# Tuning a nanobody against a winged helix-turn-helix protein

The target is a winged helix-turn-helix domain-containing protein from Herbaspirillum.

Target sequence: MSSRIDQLAEILRTTPGNSREDQRSRMMKAMQRTGHITTFEAMRFLDVYDPRPRIYELRGEGKPVKTVMRIEQTESGEHHRIGVYILEGK

Starting nanobody, numbered sequentially along the chain: QVQLQESGGGLVQAGGSLRLSCATSTHSLRNYLMAWFRQAPGKEREFVAVLIGGTGRTDYANSVKNRFTISRDNAKNTVYLQMNSLKPEDTAVYYCAAMNLAPLSVPSVLGFNWGQGTQVTVSS

Predicted complex (target, then binder):
Amino acid sequence: MSSRIDQLAEILRTTPGNSREDQRSRMMKAMQRTGHITTFEAMRFLDVYDPRPRIYELRGEGKPVKTVMRIEQTESGEHHRIGVYILEGK
Amino acid sequence: QVQLQESGGGLVQAGGSLRLSCATSTHSLRNYLMAWFRQAPGKEREFVAVLIGGTGRTDYANSVKNRFTISRDNAKNTVYLQMNSLKPEDTAVYYCAAMNLAPLSVPSVLGFNWGQGTQVTVSS
């Protein structure tokens, strides 16, 4: 059984590249294979520099990406927003 | 790591109803994002419904809106999927999934724990 980090690393390893297309492809594979992806995970483990524009672009391509929730983390009273994204069935 | 066991699947005629249950090992469902996914033969697993434990908010895939309802019973640590107006295209293995939302330090990873699945077959 692969850990989630191992699953995300495999996606990065098998779908390399720095283009916006490469980044969108990695995010799509994560959602398809594991049920979801967060903005943090996309940045940290999928080498996606800014996930939010990538989500906007995917929706523009007709991909059924749904924002399920936003998770806010505070370090010293400040809020950080983390999006959780999934694919609706199409 | 929460343990999940689905039940309630079966064979039903189109237009019928079923209620799926997901028994969980947690005593604190409010700490979890609970979800139902389904997988038909030859297709990828697809989102069905979600219930966010802390807020009670729910959301649904467009294909099941107004027909399916996700709910919970905190006293029984159980999540339900009420499926009404079933169609042959709803035929799939249905999976309960749980994501622990308790505060985690960066670089924490949020993954679903999955149940074993329960088969739902809708005949025409």

All structures and outcomes here are computational predictions, and none has been tested experimentally.

## 1. V50L and L110T

Evaluated together, V50L and L110T greatly hurt predicted binding. In the starting binder, V50 in CDR2 rests on target V68. L110 in CDR3 lies against target T38, and its backbone hydrogen-bonds to target R4, H36 and E41. The candidate has no reliable pose. Leucine could crowd the first site, or the shorter, β-branched threonine could disturb the second, but the pair does not separate these effects.

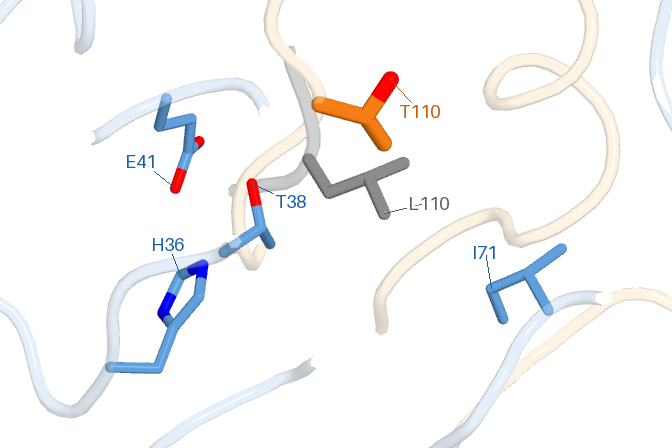
L110T near target H36, T38, E41 and I71, with the old side chain gray, the new one orange and target residues blue. Throughout, dashed lines are the polar contacts of just the one model drawn; a bond that most other predictions lack is treated as absent in the text.

## 2. D59Y and S108F

Calculations indicate that D59Y with S108F strongly disfavors complex formation. The binder's D59, in CDR2, forms a salt bridge with target K66, while S108 in CDR3 only grazes target F40. The mutations remove a negative charge and add two bulky rings, and the model cannot place the result with confidence. Either change could be responsible.

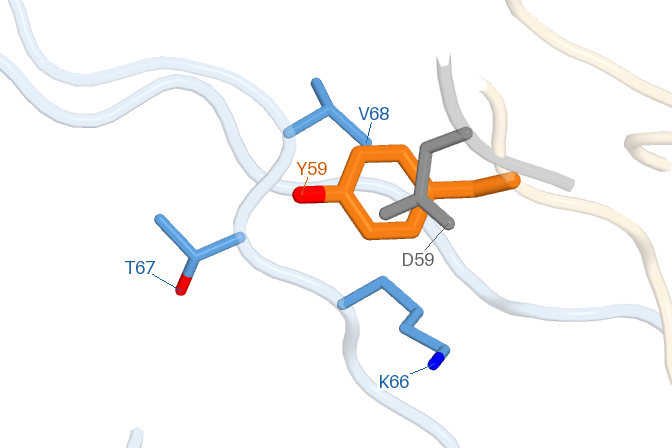
D59Y beside target K66, T67 and V68.

## 3. M99L

Modeling suggests that, upon M99L, the binder loses affinity for the target. M99 in CDR3 leans on H36, in a target loop. Leucine is also hydrophobic, but shorter and branched, so it may fit against the histidine less readily than flexible methionine. No dependable pose emerges to confirm this.

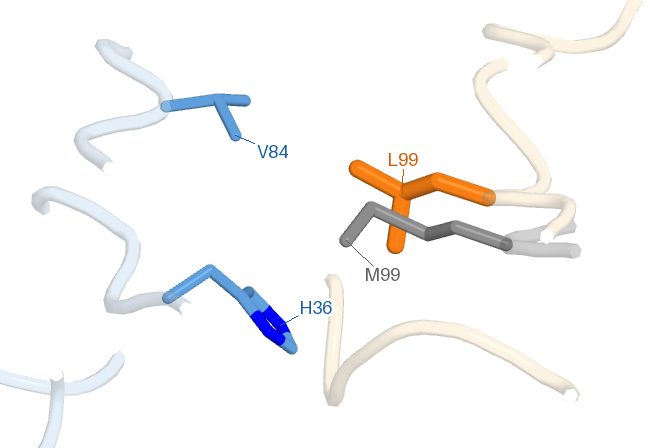
M99L with target H36 and V84.

## 4. L110M

L110M on its own neither helps nor hurts predicted binding to any clear degree. Methionine preserves the backbone hydrogen bonds to target H36 and E41, but loses the one to R4 and the packing against T38. The surviving bonds may be enough to hold CDR3 in this pose. With no gain, the starting sequence remains the working design.

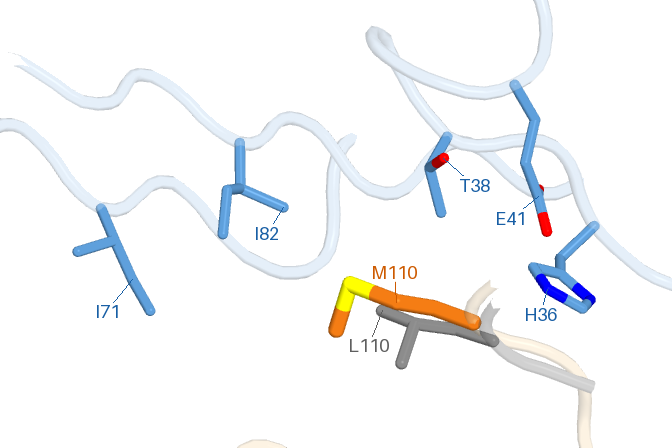
L110M among target H36, T38, E41, I71 and I82.

## 5. V106H

Calculations indicate that V106H disfavors association with the target. The binder's V106, in CDR3, sits against target Q73. Histidine could in principle hydrogen-bond to a glutamine, but the candidate's placement is uncertain. A larger, polar ring may suit this spot less well than compact valine.

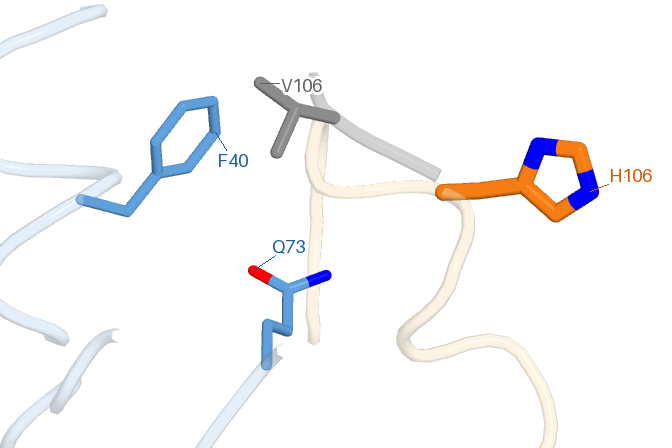
V106H, laid onto the earlier design's pose, near target F40 and Q73.

## 6. D59Q

Upon D59Q, the binder loses modeled affinity, and its pose becomes unreliable. Glutamine remains polar but cannot reproduce the aspartate's salt bridge to target K66. Because this mutation comes alone, it suggests that the negative charge is useful in the starting arrangement, although the longer side chain could also matter.

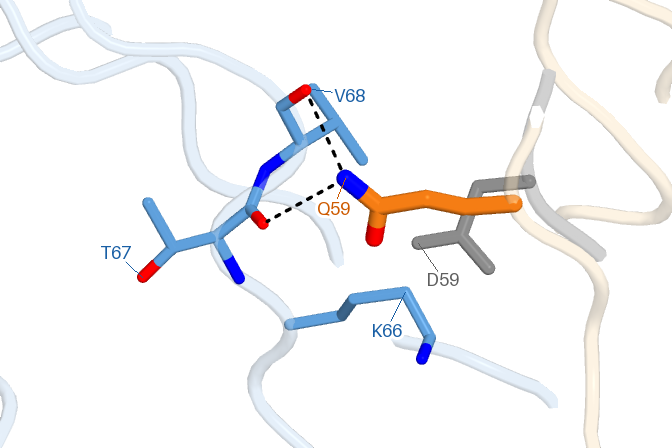
D59Q next to target K66, T67 and V68.

## 7. I52E

When I52E is evaluated, predicted binding stays about the same. Glutamate at this CDR2 position still lies against target M69, as isoleucine does, presumably using its methylene groups. The binder shifts: Y60 gains a backbone hydrogen bond to target K66 and L101 reaches target I71, while P107 leaves target F40. These changes may offset one another, and the mutation is not kept.

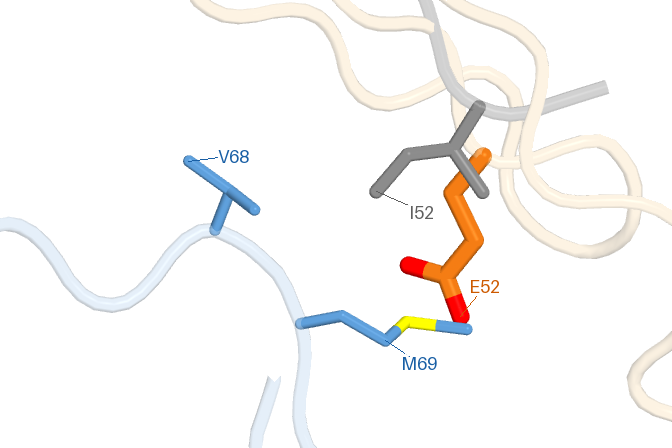
I52E alongside target V68 and M69.

## 8. F112E

Calculations indicate that F112E favors complex formation. The phenylalanine in CDR3 rests on target H36, whereas the glutamate only brushes R4 and I5 in a target helix. A negative charge may be comfortable near that arginine, but no salt bridge appears.

The binder also settles differently. Its framework residues F37 and F47 gain packing against target H36 and V68, respectively, and V50 meets M69. Meanwhile, binder D59, M99 and L101 lose their packing on target K66, H36 and M69. Removing the ring may let the framework seat better. This candidate becomes the working design.

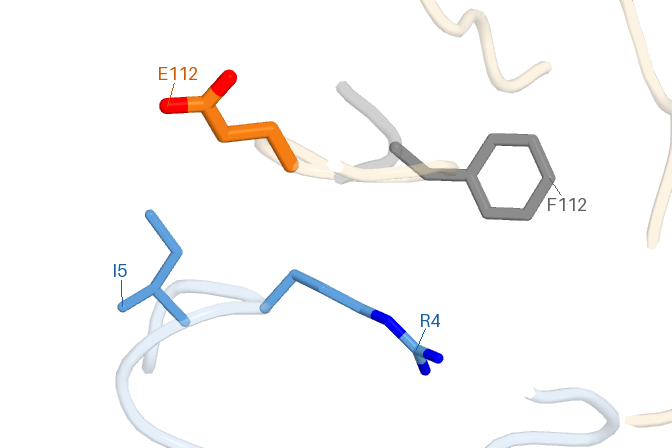
F112E near target R4 and I5, with the old binder laid onto the new pose.

## 9. L110M with E112 in place

Modeling suggests that, upon L110M, the working design loses much of its affinity. Here the binder's L110 presses against both H36 and T38 of the target, while its backbone bonds to R4, H36 and E41. With methionine, no trustworthy pose is found. The same mutation is neutral in the starting binder, so the shifted interface may depend more on leucine's shape. A tolerated mutation needs retesting once its surroundings change.

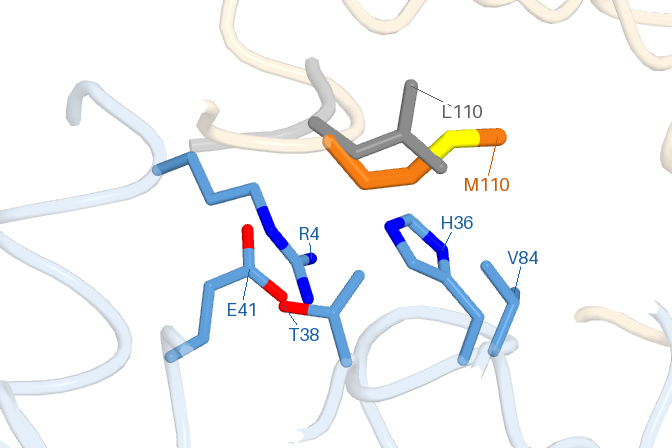
L110M amid target R4, H36, T38, E41 and V84.

## 10. I52V

Evaluation of I52V shows that it helps predicted binding. Valine is one carbon smaller than isoleucine, yet keeps the contacts with M69 and I71 on a target strand. Elsewhere, binder E44 gains packing against target R33, and W114 against target M1. A subtle adjustment in seating may be involved, since the local contacts do not explain the gain. V52 joins E112 in the working design.

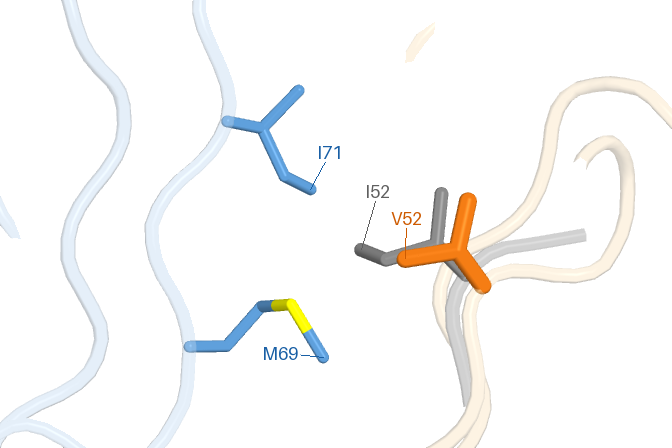
I52V against target M69 and I71.

## 11. V50I and L110M

Calculations indicate that V50I with L110M strongly disfavors the complex, which has no reliable pose. In the working design, V50 touches target M69, while L110 packs against H36 and bonds through its backbone to H36 and E41. L110M is the likelier culprit, given its large cost in candidate 9, so this pair says little about isoleucine at 50.

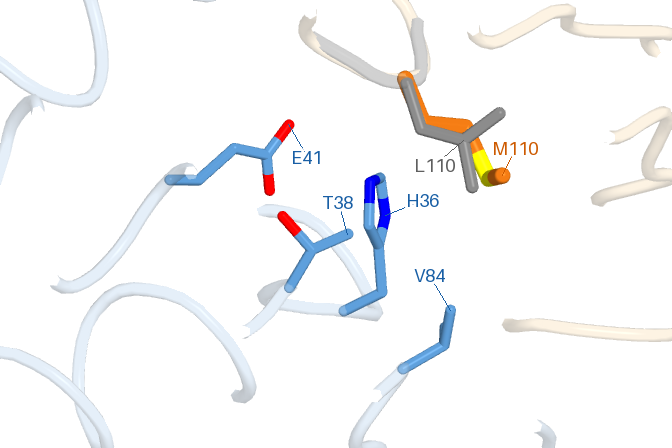
L110M with target H36, T38, E41 and V84.

## 12. R57V

The model suggests that R57V lowers the binder's affinity. R57 in CDR2 lies along target M69 and hydrogen-bonds to the backbone of target R70. Valine keeps the packing but has no side-chain donor, and losing that bond plausibly contributes to the decline. Binder L101 and L110 gain contacts with target I82 and T38, but E44, P107 and W114 lose theirs with R33, F40 and M1.

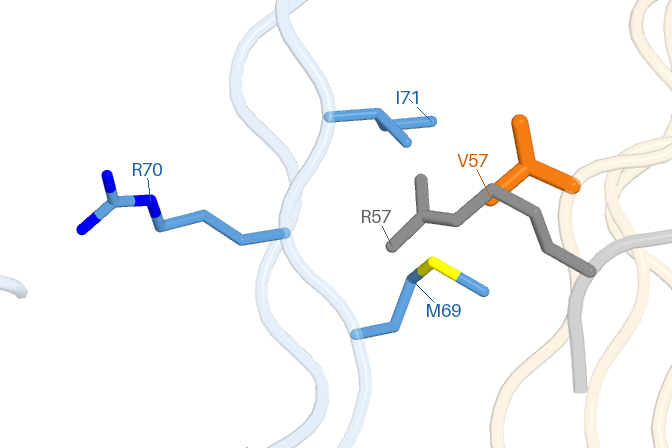
R57V beside target M69, R70 and I71.

## 13. V50I and V52L

Evaluated as a pair, V50I and V52L help predicted binding. Where V50 touches only target M69, I50 spans V68, M69 and V84, a hydrophobic patch on the target's strands. L52 maintains the contacts with M69 and I71, and L33 in the binder's CDR1 also meets M69.

Fuller coverage of this patch may outweigh two apparent costs: binder W114 leaves target M1, and binder K65 approaches the like-charged target K66. Neither mutation can take the credit alone, and both enter the working design.

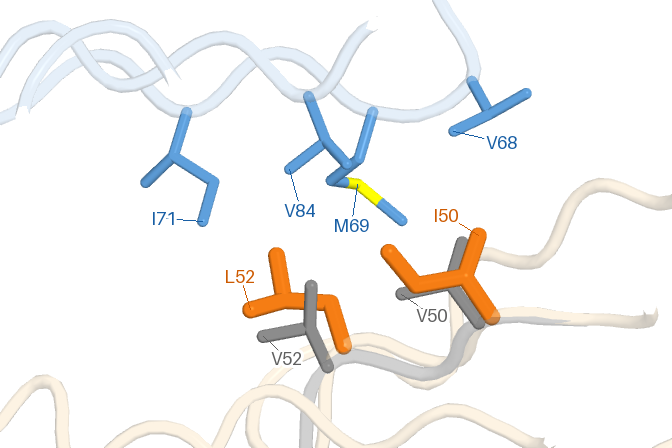
V50I and V52L with target V68, M69, I71 and V84.

## 14. D59V and L110E

Calculations indicate that D59V with L110E strongly disfavors complex formation. The binder's D59 now rests on target V68, so valine seems a reasonable chemical match. However, L110E replaces the leucine against target H36 with a negative charge close to target E41. Repulsion there is plausible, but without a credible pose or separate tests, the cause stays open.

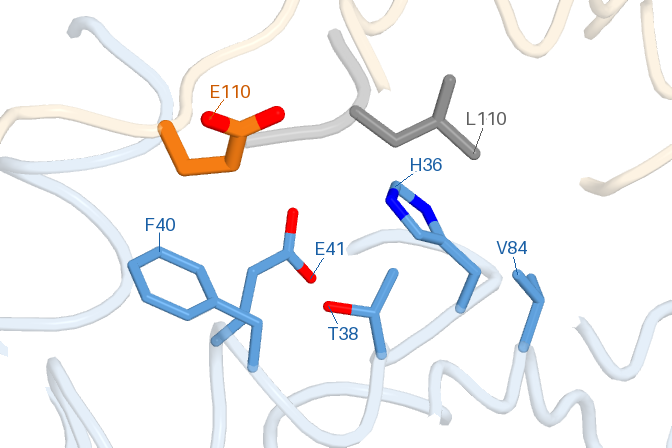
L110E, laid onto the earlier design's pose, near target H36, T38, F40, E41 and V84.

## 15. G111D

Upon G111D, the binder's modeled affinity drops sharply, and its placement becomes uncertain. G111 makes only glancing contact with target R4, which might seem an inviting partner for aspartate. Yet glycine needs little room and permits backbone angles that other residues resist. CDR3 may need those properties to position the neighboring L110.

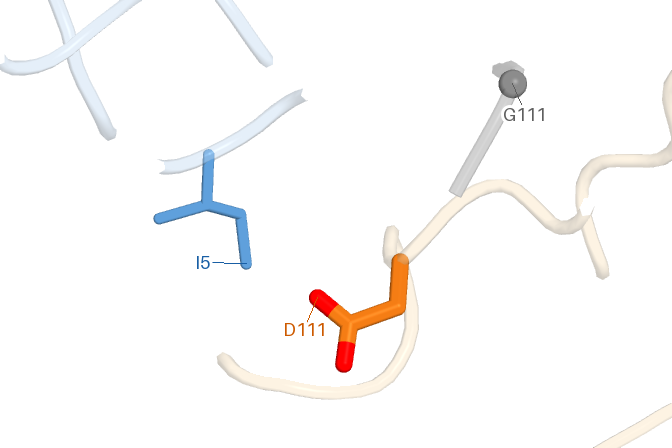
G111D, laid onto the earlier design's pose, near target I5.

## 16. I50W and L110P

In combination, I50W and L110P severely hurt predicted binding, leaving no convincing pose. Tryptophan may be too large for the space that I50 fills against target V68, M69 and V84. Proline restricts the backbone and lacks an amide hydrogen, which could disrupt the bonding of binder position 110 to target H36 and E41. Either could account for the loss.

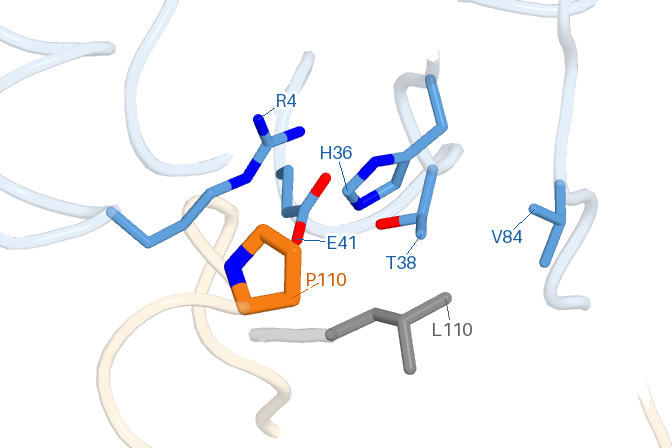
L110P, laid onto the earlier design's pose, among target R4, H36, T38, E41 and V84.

## 17. E112W

Calculations indicate that E112W strongly disfavors association. The binder's E112 only skims target S3, R4 and I5, and the tryptophan candidate cannot be placed reliably. Since glutamate also outperforms phenylalanine here, the position seems to prefer a flexible, charged side chain to a large ring, whether because of size or charge.

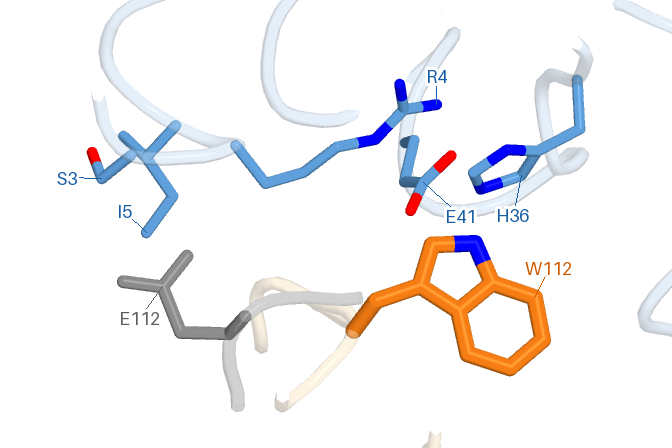
E112W, laid onto the earlier design's pose, near target S3, R4, I5, H36 and E41.

## What the predictions favor

The best design is candidate 13, which carries V50I, I52L and F112E relative to the start. Its predicted binding is far better than the starting nanobody's, and its interface is modeled with confidence.

Final sequence: QVQLQESGGGLVQAGGSLRLSCATSTHSLRNYLMAWFRQAPGKEREFVAILLGGTGRTDYANSVKNRFTISRDNAKNTVYLQMNSLKPEDTAVYYCAAMNLAPLSVPSVLGENWGQGTQVTVSS

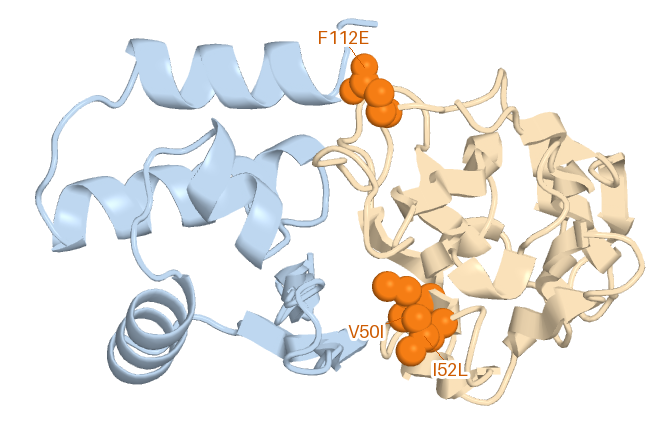
The whole final complex, with the target pale blue, the binder pale orange and the side chains that differ from the start as orange spheres.

On the target's strands, the predictions favor hydrophobic coverage of V68, M69, I71, V84 and I86. Medium-sized aliphatic side chains at binder positions 50 and 52 supply this, supported by L33, F47 and L101. Nearby, binder Y60 and N62 hydrogen-bond to target K66, and N62 also to E88. Arginine at 57 and aspartate at 59 are worth retaining, although the latter's salt bridge is absent from the final model.

Around target H36 and E41, the predictions favor leucine at binder position 110, with its backbone hydrogen bonds intact. Binder F37 also covers H36, while V109 rests on target R4, E41 and F45. Glycine is preferred at 111 and glutamate at 112, and M99 and V106 fare better than their tested replacements. The changes to avoid are large rings at 112, aspartate at 111 and substitution of L110, where even methionine is predicted to be costly once E112 is present.